The target is an LpdD-like chaperone-like domain-containing protein from Veillonella, and the binder is a minibinder of 79 residues that meets it with two helices. Both the structures and the verdicts given here were computed; nothing was measured at the bench.

Target sequence: MNSYDEMKVKRYTYGVTPYCIQAIVTFVGQDISVTIGGGNRYHIGAVAIATPSESIINPGKTTITTSVMAVLGHKDDVLAKDAAIKLSRHFNTTVTVSVGVHVDDADILDIEKLLENSKLLVEQIIQN

Starting design: SEKEDIELQIAVLKKQLPLLKKQYDKLKAEKQRIKEENGGLSPEEKKQFEELEEQKEFTKDEIIMTIFALNQAIEELNQ

In the computed pose of the starting design, the binder lay against two helical stretches of the target, one running from V78 to K86 and the other from I108 to E123, and against the loop just before the second, D105 to D107. From the binder's first helix, K21 formed a salt bridge with the target's E112, Y24 packed on D107 and I108 and hydrogen-bonded to D107, and K28 formed a salt bridge with D107. From its second helix, K60 hydrogen-bonded to the backbone of A106 and packed on I108, I63 also packed on I108, and I64 packed on I111. Farther along, M65 packed on V78, I67 on E112 and L115, and F68 on V78, L79 and L115. Near the end of that helix, E75 made a salt bridge with the target's K86 but also sat close to D82, which carries the same charge. Each variant below was compared with the best design so far, called the parent.

The first substitution was M65E, on the second helix, where the methionine packed on the target's V78. The model's annotation for the binder was that M65E makes it bind the target better, by a plain margin, and E65 was carried forward. The glutamate hardly reached V78, so the contacts do not explain the predicted gain; they suggest only that the methionine's packing could be spared.

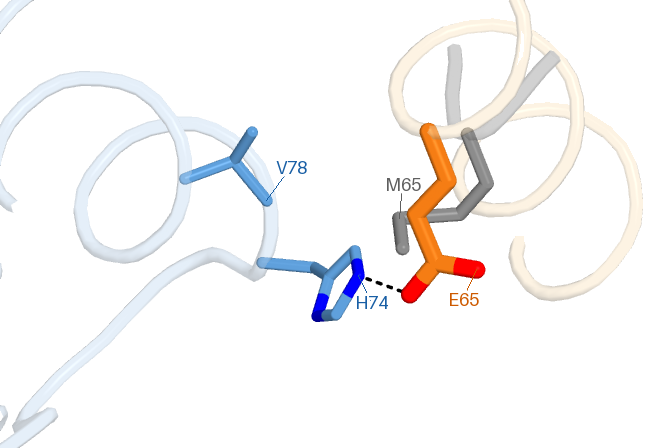
M65E on the binder, with the old side chain in gray, the new one in orange and the target's H74 and V78 in blue. Only one of the repeated predictions is pictured each time, with dashes for its possible hydrogen bonds; the discussion ignores those that don't recur across predictions.

The next variant carried Y24K, on the first helix. In the parent, Y24 packed its ring on the target's I108. In the model, Y24K appeared to impair binding to the target severely, and the parent was kept. The complex could not be placed with confidence, so no new contacts can be read. A likely reason is the loss of the aromatic ring, which a lysine chain does not replace.

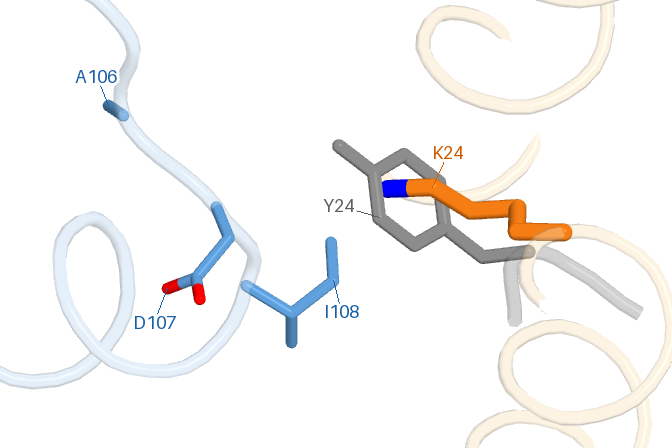
Y24K laid onto the earlier design's pose, near the target's A106, D107 and I108.

Y24N tested a small, polar, uncharged side chain at the same place, again giving up the tyrosine's packing on I108. The predicted binding outlook for Y24N was strongly negative, and the parent stood. Once more the model gave no reliable placement. Asparagine is probably too small and too polar to cover an isoleucine.

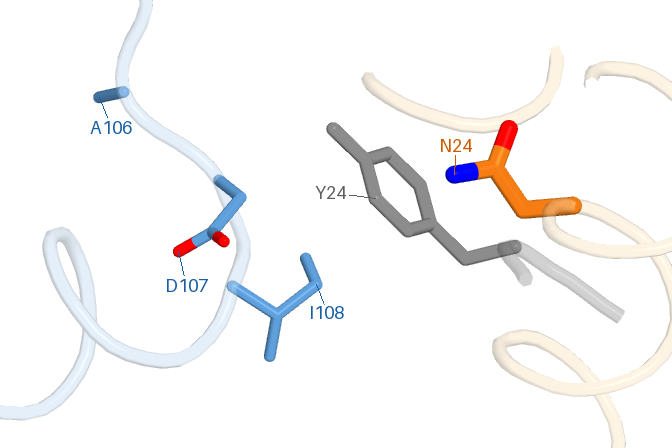
Y24N laid onto the earlier design's pose, near the target's A106, D107 and I108.

Y24D put a negative charge where the tyrosine had met I108. In the Y24D variant, the predicted bond with the target was far weaker than in the parent, which was retained. No trustworthy pose emerged. Besides losing the ring, the aspartate would bring its charge toward the target's acidic D107, which probably did not help.

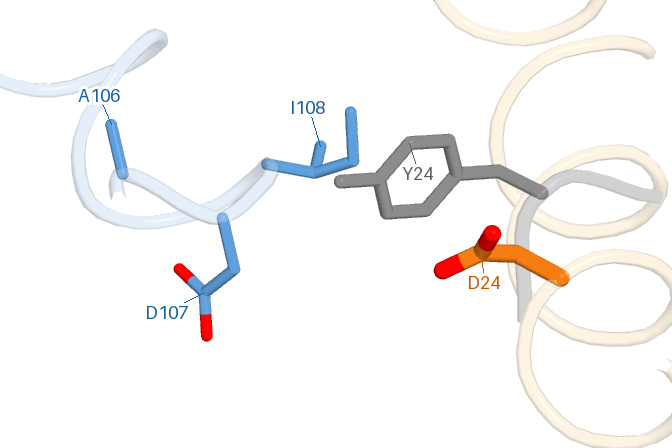
Y24D laid onto the earlier design's pose, near the target's A106, D107 and I108.

The fifth variant moved to the second helix with I67A, shortening an isoleucine that packed on the target's L115. By the model's reckoning, the I67A variant was a much weaker binder than the parent, and I67 stayed. The pose was too uncertain to show what the alanine touched. The simplest inference is that alanine lacks the bulk to fill the space against L115.

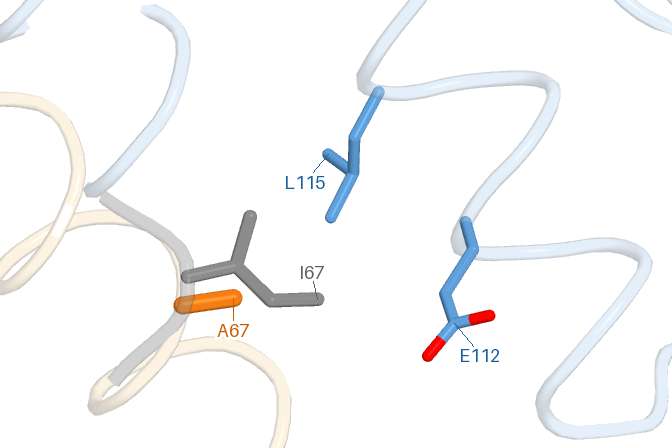
I67A on the binder, with the target's E112 and L115.

Y24R returned to the first helix and exchanged the tyrosine on I108 for a long, positively charged side chain. The Y24R variant was predicted to be a far weaker binder than the parent, which remained in place. Here too the model could not settle on a pose. As with lysine, a positive charge near D107 was apparently no substitute for the aromatic ring.

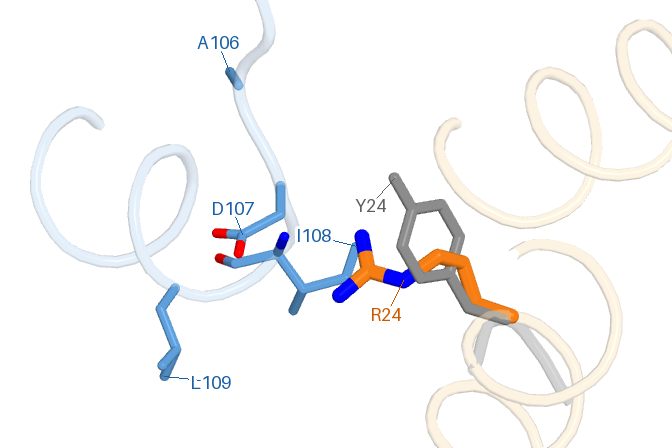
Y24R laid onto the earlier design's pose, near the target's A106, D107, I108 and L109.

K21S was tried one turn before Y24. K21 packed on the target's I108 and held a salt bridge with E112. The model's annotation was that K21S makes the binder bind the target worse, a plain loss, and the lysine was kept. S21 still packed on I108, and Y24 gained packing on A106, but the salt bridge was gone. Losing that charge pairing is the likeliest reason.

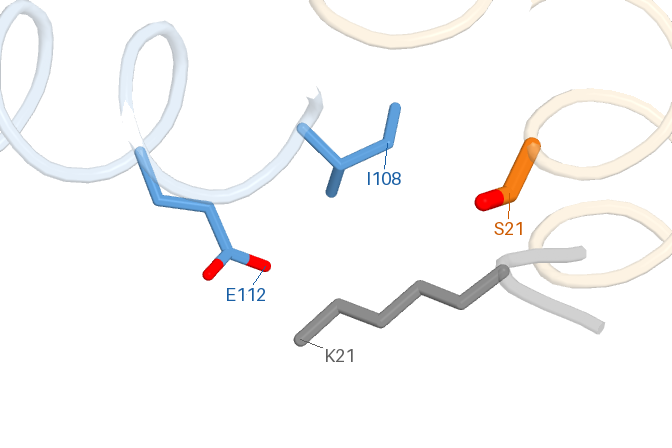
K21S on the binder, with the target's I108 and E112.

The next variant joined two substitutions on the second helix, D61E+F68L. D61 had no steady contact with the target, while F68 packed on V78, L79, D82 and L115. Together, D61E+F68L appeared to have almost no effect on predicted binding, and neither was carried forward. E61 now packed on the target's H74, and L68 kept V78 and L115 but lost L79 and D82. The new contact may have offset the lost ones, but the pair was not tested apart.

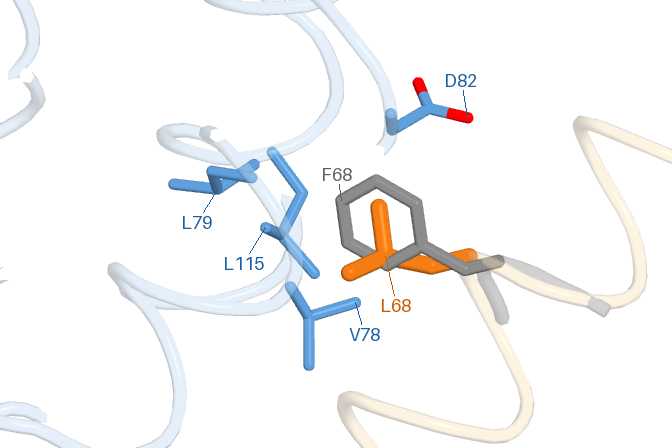
F68L on the binder, with the target's V78, L79, D82 and L115.

K28F replaced a lysine on the first helix that formed a salt bridge with the target's D107. The predicted binding outlook for K28F was strongly positive, and F28 became part of the parent. The phenylalanine packed on D105, A106 and D107, while the binder's K31 and K35 both formed salt bridges with D105. An aromatic face over this loop, with lysines nearby to answer its acidic charge, probably outweighed the salt bridge that was lost.

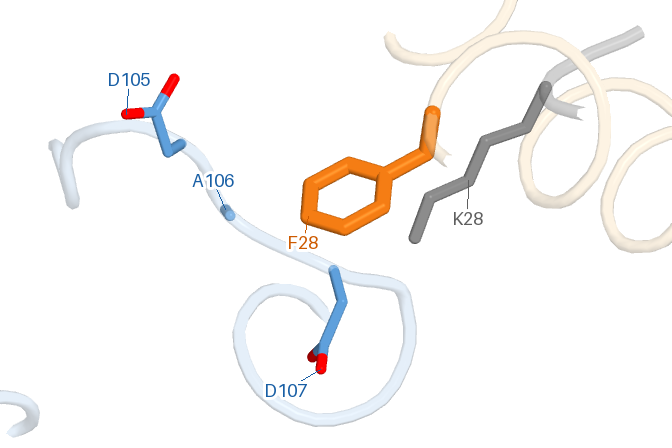
K28F on the binder, with the target's D105, A106 and D107.

K21M+F28N then altered two positions on that helix. K21 packed on I108 and bridged to E112; F28 packed on D105, A106 and D107. In the K21M+F28N variant, the predicted bond with the target was weaker than in the parent, which was kept. M21 still packed on I108 but could not pair with E112. N28 only grazed A106 and D107, and K35 lost its salt bridge with D105. Lost charge and lost aromatic surface may both have contributed, though this variant cannot divide the blame.

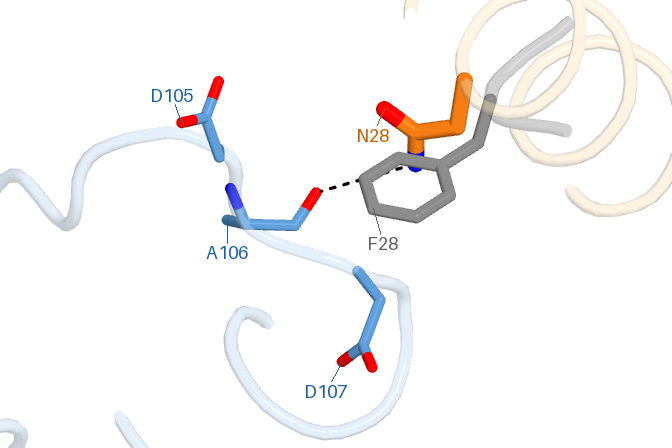
F28N on the binder, with the target's D105, A106 and D107.

D25N neutralized an acidic residue beside Y24 that came only lightly near the target's I108. By the model's reckoning, the D25N variant was about as good a binder as the parent, and D25 was retained. The asparagine, similar in size, touched I108 just as lightly, which fits the small effect.

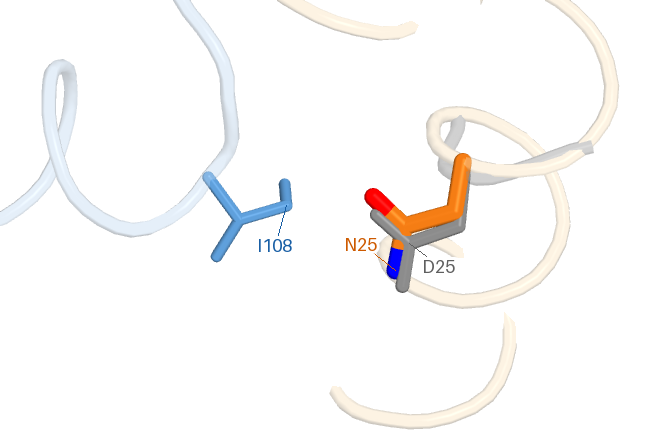
D25N on the binder, with the target's I108.

F28E tested the phenylalanine's position again, replacing its packing on D105, A106 and D107 with an acidic chain. The F28E variant was predicted to be a far weaker binder than the parent, and F28 stayed. E28 held no steady contact. K21 lost its packing on I108, and Y24 lost its packing on D107 and its hydrogen bond to the backbone of A106. K60 and I63 now packed on I108, and E75 again sat near the like-charged D82. Repulsion between the glutamate and the acidic loop is a reasonable explanation.

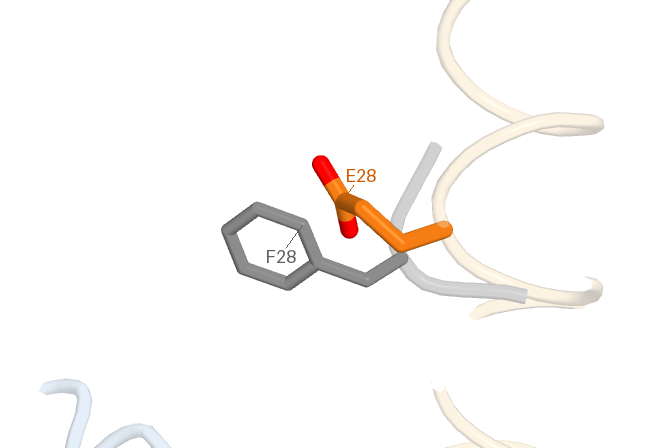
F28E, with the old binder laid onto the new pose; no target residue is close enough to be drawn.

F68N placed a polar side chain where F68 packed on V78, L79, D82 and L115. The model's annotation was that F68N makes the binder bind the target worse, by a plain margin, so the phenylalanine remained. N68 kept only V78, and I64 lost its packing on I111. The smaller, polar asparagine was probably a poor match for this largely nonpolar patch.

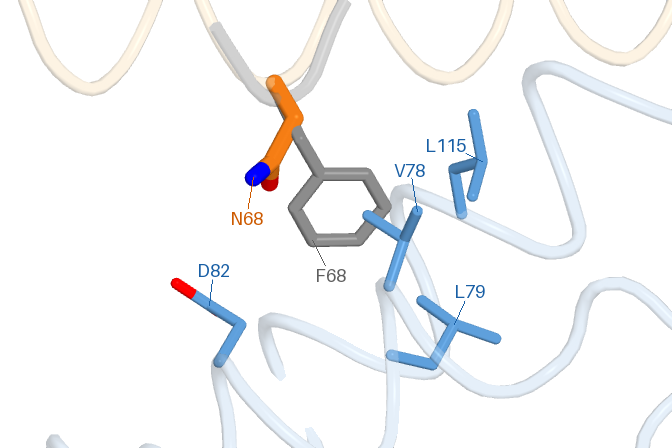
F68N on the binder, with the target's V78, L79, D82 and L115.

F68V+Q72N changed the same position together with one a helical turn later. F68 had the contacts just described, while Q72 had no steady contact with the target. Together, F68V+Q72N appeared to improve predicted binding plainly, and both were carried forward. V68 packed on V78 and D82, and N72 hydrogen-bonded to D82 and K86. There were costs: I64 again lost its packing on I111, and E75 came near the like-charged E123. The new polar contacts may have paid for the smaller side chain at 68, but the two substitutions were not separated.

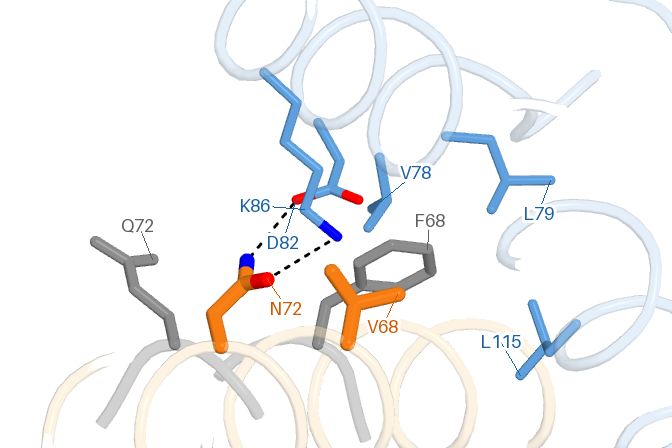
F68V+Q72N on the binder, with the target's V78, L79, D82, K86 and L115.

D25N was then repeated on the new parent, where D25 still only brushed I108. The predicted binding outlook for D25N was neutral, and the aspartate was kept. N25 made the same light contact, so little at the interface had changed.

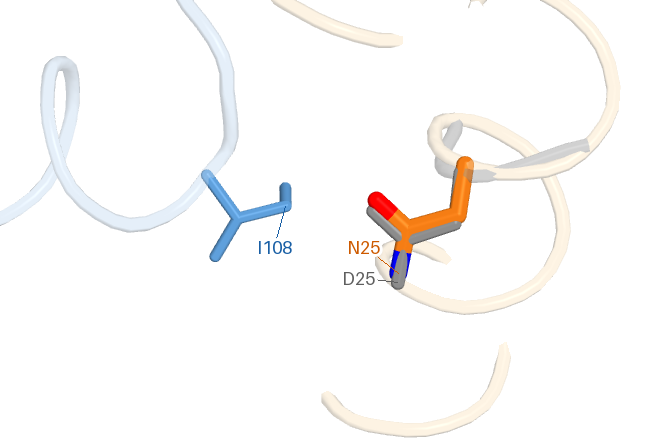
D25N on the updated binder, with the target's I108.

K60A trimmed a lysine on the second helix that now packed on the target's I111. In the K60A variant, the predicted bond with the target was about as strong as in the parent, and K60 stayed. A60 scarcely met I111, but D61 gained a hydrogen bond to the backbone of K75, which may have made up the difference.

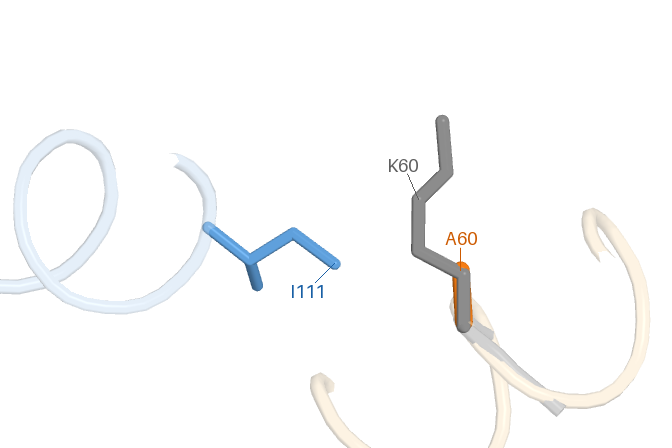
K60A on the binder, with the target's I111.

D25Y put a large aromatic side chain where D25 had only brushed I108. By the model's reckoning, the D25Y variant was a weaker binder than the parent, which was retained. Y25 did pack on I108, and I63 and I64 gained packing on I108 and I111. Y24, however, lost its hydrogen bond to the backbone of A106 and its packing on D107 and I111. The added bulk probably disturbed the tyrosine next to it.

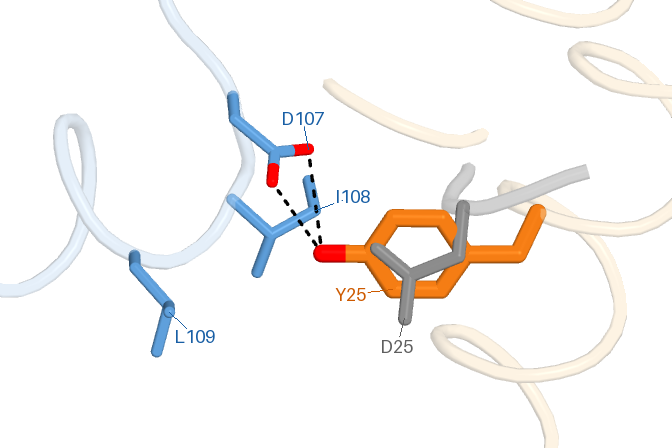
D25Y on the binder, with the target's D107, I108 and L109.

The last variant, I6L, changed a residue on the first helix with no steady contact with the target. The I6L variant was predicted to be no different, or nearly so, from the parent in binding, and I6 was kept. L6 made no steady contact either, as expected for a swap between similar nonpolar side chains away from the interface.

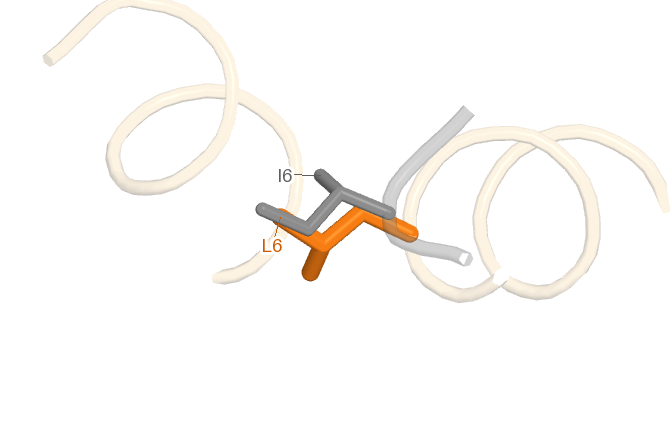
I6L on the binder; no target residue is close enough to be drawn.

The best design overall was therefore the parent carrying M65E, K28F, F68V and Q72N, predicted to bind far better than the starting design.

Final design: SEKEDIELQIAVLKKQLPLLKKQYDKLFAEKQRIKEENGGLSPEEKKQFEELEEQKEFTKDEIIETIVALNNAIEELNQ

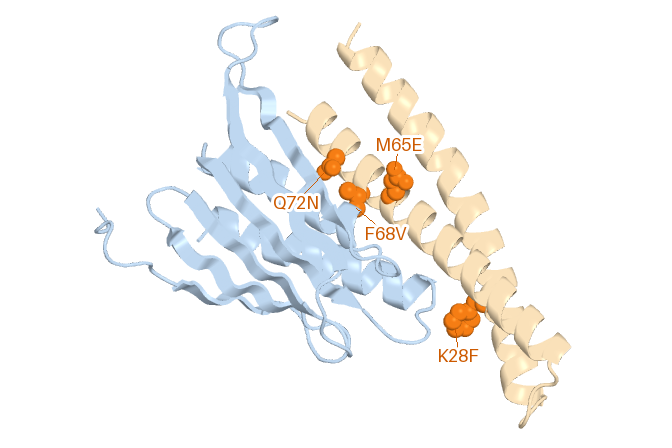
The whole final complex, with the target in pale blue, the binder in pale orange and the side chains that differ from the start as orange spheres.

For this target, the predictions favor a first helix that treats the D105 to D107 loop and the start of the following helix as one surface, part acidic and part nonpolar. Position 24 carries much of it and calls for tyrosine: lysine, arginine, asparagine and aspartate all fared far worse there. Position 28 favors phenylalanine over the original lysine and, more strongly, over glutamate; asparagine also looked poor, though it was tested only alongside K21M. Lysine suits position 21, where it can pair with E112, and lysines at 31 and 35 can answer D105. Position 25 tolerates a small polar residue but not, it seems, a tyrosine that crowds Y24.

On the second helix, position 67 needs more bulk than alanine to pack on L115. Position 68 favors a nonpolar side chain over asparagine, and valine served well when paired with N72, whose polar side chain can reach D82 and K86; how much each contributes remains open. Positions 60 and 65 look more forgiving, and glutamate was preferred at 65 for reasons the contacts do not show. The main things to avoid are acidic side chains facing the D105 to D107 loop, small or polar replacements where the binder covers I108 or L115, and new bulk that disturbs a contact already working. E75 still lies near a like charge on E123, a weak point that none of these variants tested directly.